Interviewer: The target is the copper chaperone PCu(A)C from a Gammaproteobacteria bacterium: MKSFLLSLLLCSWSLLACADPAIQVENAWVREAPPGAQMMAAYMTLKNTGSSDVTLENITSPTFRMVMLHKSVIVDGVARMSHQDSLPIPAGTSVALEPGSYHLMMPAPEQRLHSGDLVEFNLQFADGGTVRVQAIVRKKP

The starting nanobody, numbered sequentially along its chain, is: QVQLVESGGGLVQAEGSLRLSCLVSGDVPELLIIGWYRQAPGKQREFVARIFFFGSLEYADSVRGRFTISKDNSKKTLYLQMGSLQPEDTAVYYCRLQNRGIYWGQGTQVTVSS

A model of the two together, with the target as the first chain:
Amino acid sequence: MKSFLLSLLLCSWSLLACADPAIQVENAWVREAPPGAQMMAAYMTLKNTGSSDVTLENITSPTFRMVMLHKSVIVDGVARMSHQDSLPIPAGTSVALEPGSYHLMMPAPEQRLHSGDLVEFNLQFADGGTVRVQAIVRKKP
Amino acid sequence: QVQLVESGGGLVQAEGSLRLSCLVSGDVPELLIIGWYRQAPGKQREFVARIFFFGSLEYADSVRGRFTISKDNSKKTLYLQMGSLQPEDTAVYYCRLQNRGIYWGQGTQVTVSS
């Protein structure tokens, strides 16, 4: 009895050690593009509700051939987009992907997306954790 | 499946030139973000240069004007032409491919003597 209870506690500790990223995603959306647009943008807010820092390392989607993380910056009065390899999200903070700041860029798919369509994103973190995100296509925030 | 192999590193005098190559093999998708990174001893790996699938180029400020990135699609090869080399360019240079996954080469050593 005593040895069995100790073994169960150890197994329970091992199961509790499996960590998912404590990321809450809010207001995920894809901007509907006009006909002929070659690039689309997506936005969301990433909240780290956990006690550990996490780093977003890659994003994928079955809808898009590629998803890129970009940051808009002003250099000498000129807007410039810079590709980001990763996005750190410190414990207890939020990072907004929003127009004029960080955002997702994707080549427009051959099948045109319309307002109301749903798009899935898969967020991949440096520690191997993943988060599945459902975003809605719309014209405005 | 996808492999990246760097070559062309070596020892070179300051103000010298060197050309790095990265051969991409395996089932490689058409849309690529491919580039060079480097890591000096005791430092974090840093971005050097990249090519986007739509043809635009990006350089780190520390190498702009001295290094030229290019690729040959028929040979599946990425290049880095390095000119006006200085001792601070000494590092292991890595090729990186990003598409649906992230792939790294094993690296090639560049050593610039003063």

Designer: Every structure and binding outcome here comes from computation rather than experiment.

Interviewer: Does the variant with R to I at position 96, in CDR3, lose affinity for the target?

Designer: Yes, a large loss is predicted against the starting design, our reference. R96 forms a salt bridge with the target's D85. Isoleucine has no charge to offer that carboxylate, which probably explains why the variant finds no reliable pose.

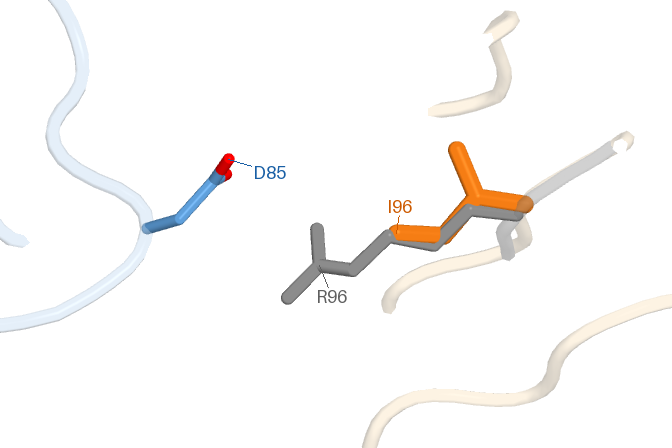
R to I at position 96, overlaid on the reference pose near D85, with the old side chain gray, the new one orange and target residues blue. In every panel, a dashed line is a polar contact in that particular model; the description keeps to bonds found in a majority of the models.

Interviewer: How does L to G at position 31, in CDR1, affect the favourability of binding?

Designer: It goes down sharply in the prediction. L31 has no consistent target contact, so the contacts don't explain why the glycine variant cannot be placed with confidence. Removing the side chain may loosen the loop.

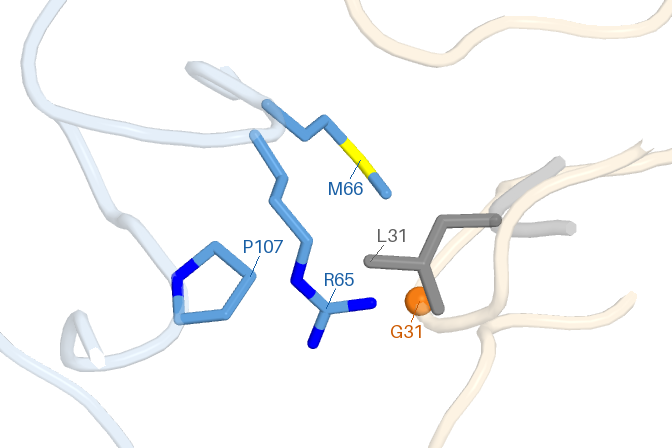
L to G at position 31, with the target's R65, M66 and P107.

Interviewer: Rate I to D at position 102, in CDR3.

Designer: Harmful to predicted binding. I102 rests against the target's N58, whereas with aspartate the pose is uncertain. A negative charge may be unwelcome near the target's E57.

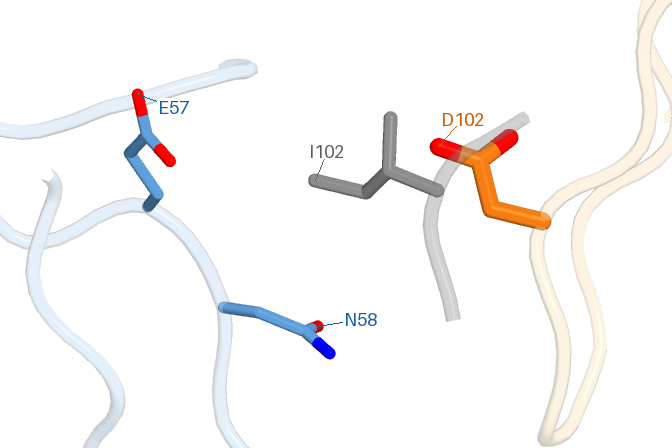
I to D at position 102, with the target's E57 and N58.

Interviewer: Evaluate R to P at position 96: better binder, worse or equivalent?

Designer: A far worse binder, as modelled. The salt bridge to the target's D85 is again removed, and no dependable pose emerges. Proline may also distort the backbone, but isoleucine fares badly too, so the missing arginine is the simpler explanation.

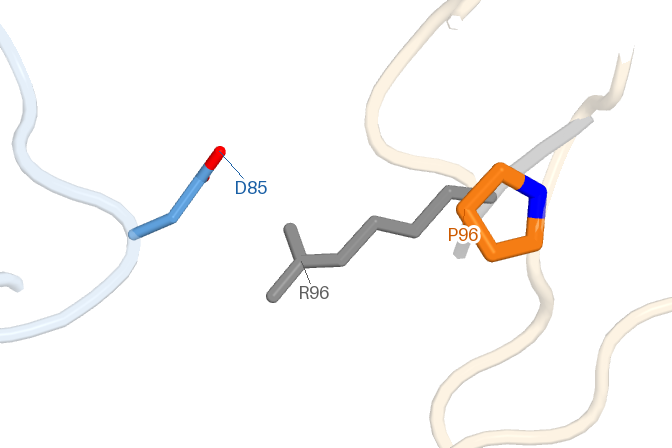
P replacing R at position 96, overlaid on the reference pose near the target's D85.

Interviewer: Is binding preserved, improved or reduced following E to W at position 30, in CDR1?

Designer: Reduced, the prediction says. E30 pairs with the target's R65, and the tryptophan variant has no convincing pose. The substitution both removes a charge and adds a bulky ring, so we can't tell which matters.

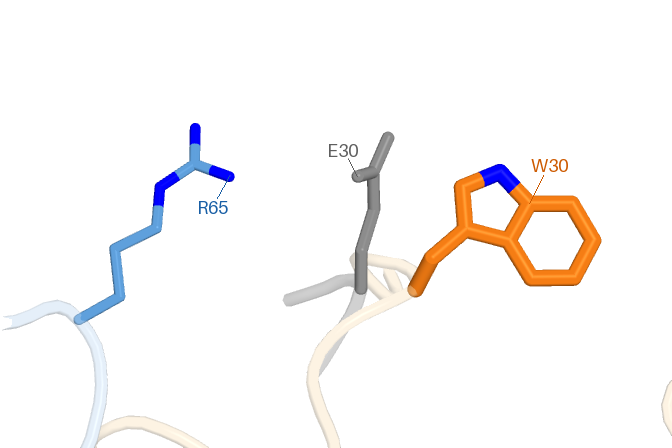
E to W at position 30, with the target's R65.

Interviewer: Does Q to K at position 98, in CDR3, cost affinity?

Designer: No, it gains predicted affinity. Glutamine hydrogen-bonds to the target's N58. Lysine keeps that bond, lies against the target's M66 and adds a hydrogen bond to the backbone of V67. Its long chain seems to provide both a nonpolar surface and the reach for another polar partner. This variant becomes the reference.

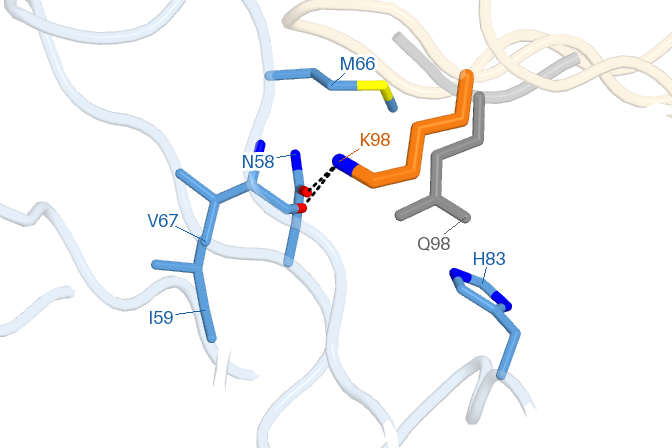
Q to K at position 98, with the target's N58, I59, M66, V67 and H83.

Interviewer: What does I to L at position 102 do to the favourability of binding?

Designer: The computed favourability goes down. Isoleucine sits against the target's N58, while leucine only grazes E57 and N58. Two hydrogen bonds also disappear, from the binder's R100 backbone to the target's N58 and from the binder's E58 to the target's H83 backbone. Moving the side chain's branch point apparently disturbs the fit beyond this residue.

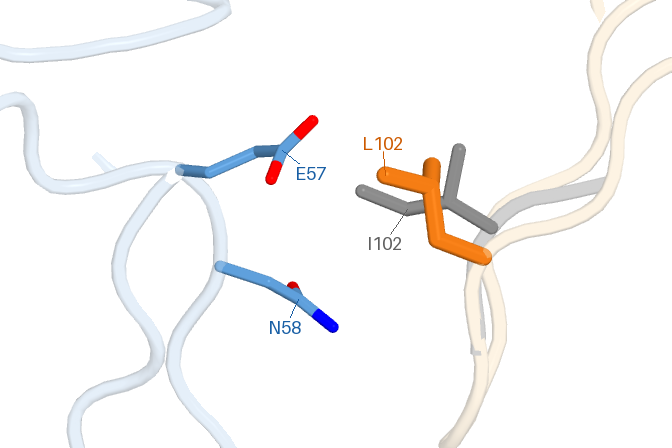
I to L at position 102, with the target's E57 and N58.

Interviewer: How would you rate R to N at position 50, in CDR2?

Designer: Very harmful to modelled binding. R50 lies against the target's H83 and forms a second salt bridge to D85. Asparagine is short and neutral, so it probably cannot fill either role, and the complex has no trustworthy pose.

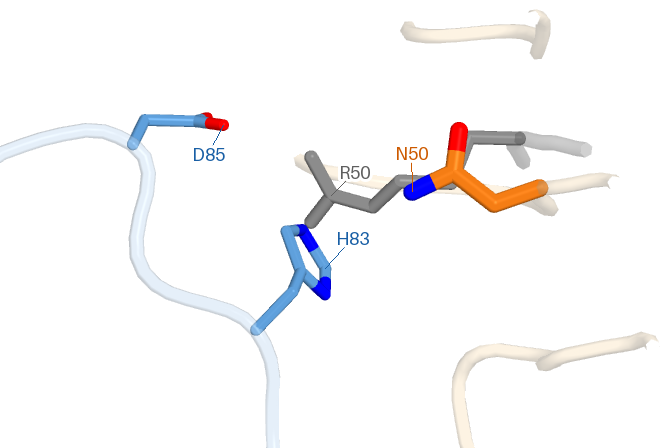
R to N at position 50, with the target's H83 and D85.

Interviewer: Does L to F at position 32, in CDR1, give a better, worse or equivalent binder?

Designer: A better one, by prediction. Leucine contacts the target's R65 and M66, yet phenylalanine only brushes M66. The neighbouring binder residue L31 now settles against the target's R65 and P107, while E30 loses its salt bridge to R65. The benefit may come from repositioning the loop, and that bridge appears dispensable. The new reference carries F32 and K98.

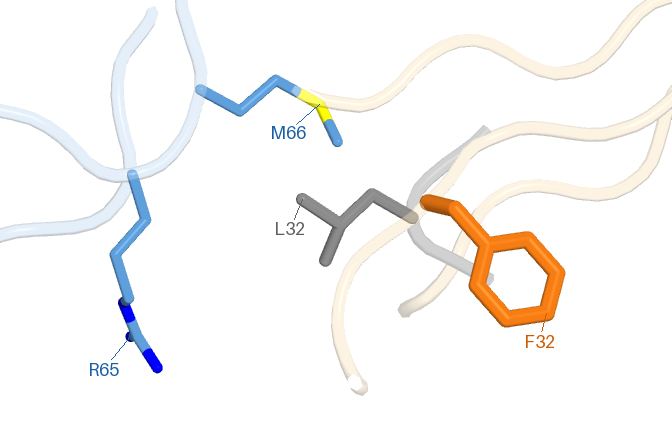
L to F at position 32, with the target's R65 and M66.

Interviewer: After G to N at position 101, in CDR3, is binding preserved, improved or reduced?

Designer: Predicted binding is reduced. Glycine just reaches the target's N58, and asparagine makes no lasting contact. CDR1 also rearranges: the binder's L31 leaves the target's R65 and P107, F32 moves onto R65 and M66, and E30 regains its salt bridge. Perhaps CDR3 needs glycine's backbone freedom.

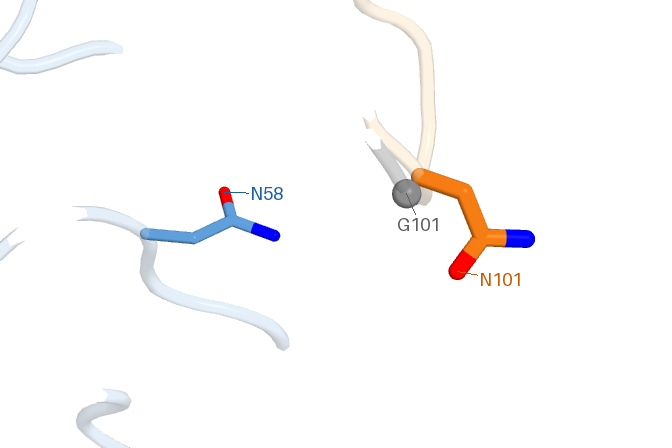
G to N at position 101, with the target's N58.

Interviewer: Is affinity lost with I to M at position 33, in CDR1?

Designer: Yes, it is predicted to fall. Isoleucine nestles against the target's M66 and M68. Methionine keeps both and adds H83, so the contacts don't account for the loss. A flexible chain may simply fit less snugly than a compact, branched one.

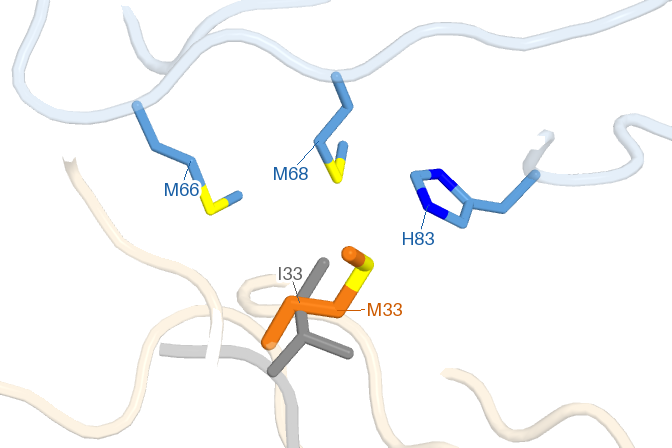
I to M at position 33, with the target's M66, M68 and H83.

Interviewer: How does the favourability of binding respond to I to L at position 33?

Designer: It drops steeply in the model. Leucine keeps the target's M66 but trades M68 for H83. The binder's L31 also comes off R65 and P107, while F32 shifts onto R65 and M66. With methionine also faring worse, this site seems to need isoleucine's shape as well as its hydrophobicity.

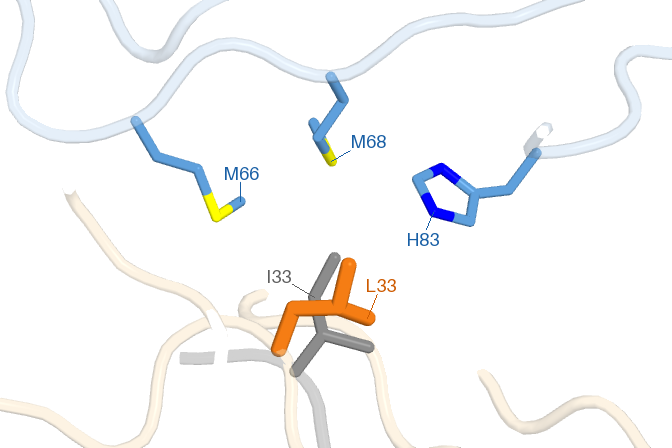
I to L at position 33, with the target's M66, M68 and H83.

Interviewer: Rate R to K at position 50.

Designer: Very harmful to predicted binding. Lysine retains the contact with the target's H83 and the salt bridge to D85, and even adds a hydrogen bond to H83. Those contacts don't explain the result. Since asparagine also does badly, arginine's reach and flat guanidinium group may matter beyond the charge.

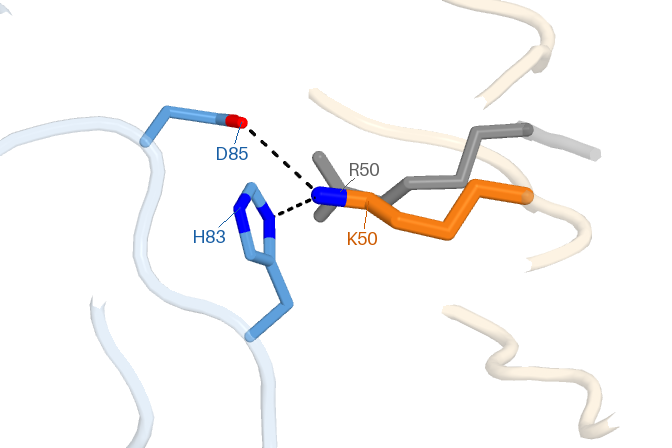
R to K at position 50, with the target's H83 and D85.

Interviewer: Evaluate G to T at position 101: better, worse or equivalent?

Designer: A worse binder, computationally. Glycine's light touch on the target's N58 goes, and threonine has no stable contact to replace it. CDR1 rearranges as it does with asparagine, and the binder's F53 also loses the target's M66. Both results suggest that this loop position prefers having no side chain.

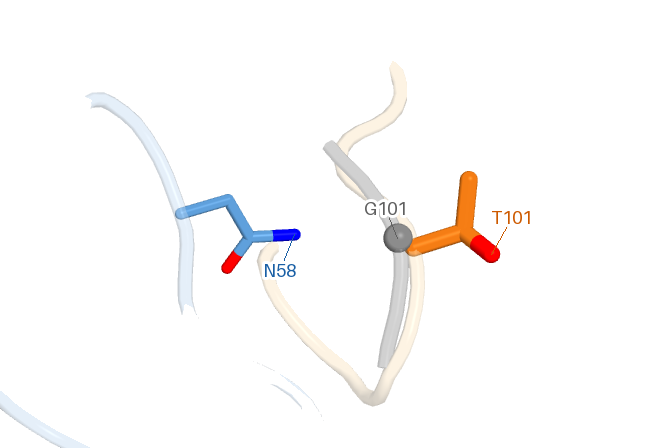
G to T at position 101, with the target's N58.

Interviewer: Is binding preserved, improved or reduced by I to T at position 102?

Designer: It is roughly preserved in the prediction, and the reference keeps isoleucine. Threonine gives up the contact with the target's N58, and the binder's K98 loses its bond to the V67 backbone. Possibly in compensation, the binder's E30 pairs with R65 again and F53 reaches the target's M39. Threonine branches at the beta carbon, as isoleucine does and leucine and aspartate do not, so that shape may count for more than touching N58.

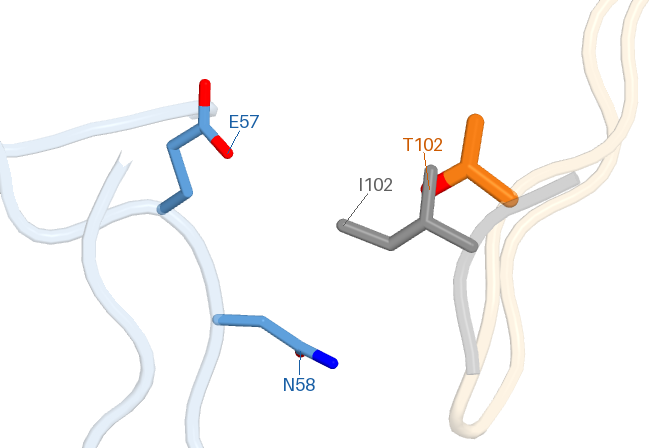
I to T at position 102, with the target's E57 and N58.

Interviewer: Does the variant with L to Y at position 31 lose affinity?

Designer: No, a large gain is predicted. Leucine contacts the target's R65 and P107, and tyrosine keeps both while adding M66. The binder's I33 also gains the target's H83, and F53 gains M39. A broad aromatic ring suits arginine, methionine and proline neighbours, and glycine's poor result fits a need for bulk here. Y31 joins F32 and K98 in the reference.

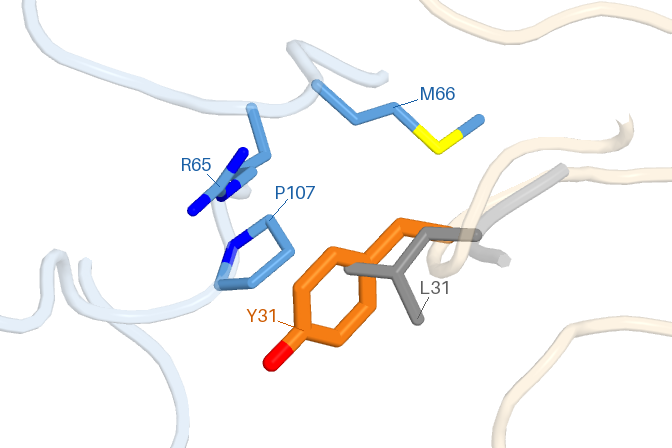
L to Y at position 31, with the target's R65, M66 and P107.

Interviewer: How is the favourability of binding affected by F to R at position 53, in CDR2?

Designer: It goes down greatly, as computed. F53 lies against the target's M39, M66, M68 and P107, whereas arginine holds no consistent contact. The binder's Y31 also loses M66, and F54 loses M68. A charged side chain probably suits this nonpolar patch poorly and unsettles the neighbouring rings.

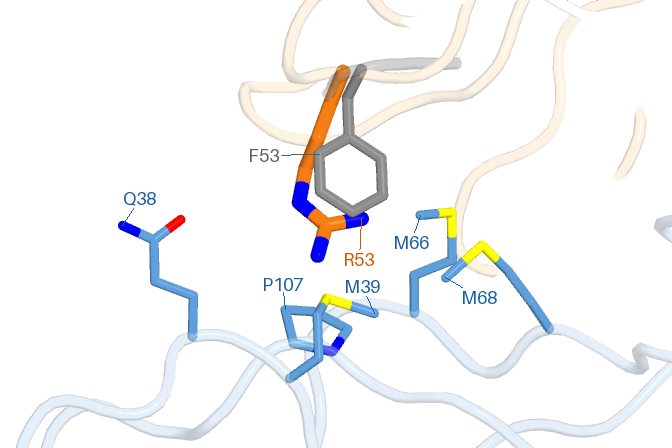
F to R at position 53, with the target's Q38, M39, M66, M68 and P107.

Interviewer: Which design comes out best overall?

Designer: The one with Q to K at position 98, L to F at position 32 and L to Y at position 31. It is predicted to bind far better than the start, with a confidently modelled interface. Its sequence is: QVQLVESGGGLVQAEGSLRLSCLVSGDVPEYFIIGWYRQAPGKQREFVARIFFFGSLEYADSVRGRFTISKDNSKKTLYLQMGSLQPEDTAVYYCRLKNRGIYWGQGTQVTVSS

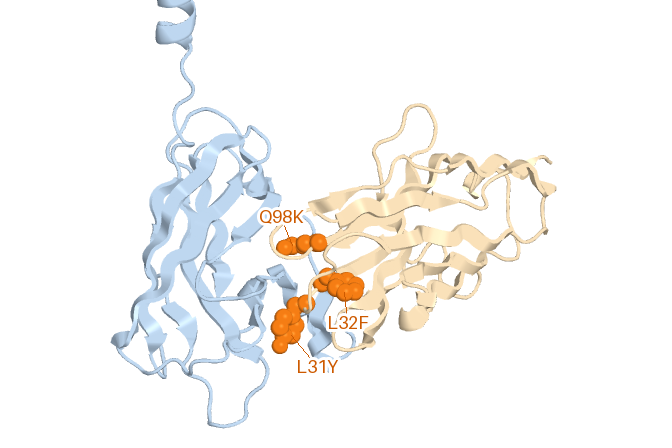
The final complex, with the target pale blue, the binder pale orange and the side chains that differ from the start as orange spheres.

Interviewer: What does this target want from a binder?

Designer: The predictions favor aromatic and closely fitted nonpolar side chains over the target's M39, M66, M68 and P107. The binder supplies Y31, I33 and F53, with F32 apparently helping to position CDR1. At the target's D85, they favor arginines at binder positions 50 and 96. Lysine at 98 links the target's N58, M66 and V67 backbone, while glycine suits 101 and a beta-branched residue suits 102.

The binder's Y37 also bonds to D85, F52 and E58 meet H83, F54 meets M68, and R100 engages the target's N58, S61, F64 and R65, though no variant tests those positions.

The predictions disfavor removing either arginine at D85, placing charge at 53, stripping the side chain from 31, adding one at 101, and using tryptophan at 30 or aspartate at 102. Even conservative swaps, such as lysine at 50 or leucine at 33 or 102, weaken predicted binding, so shape appears to matter alongside charge and hydrophobicity.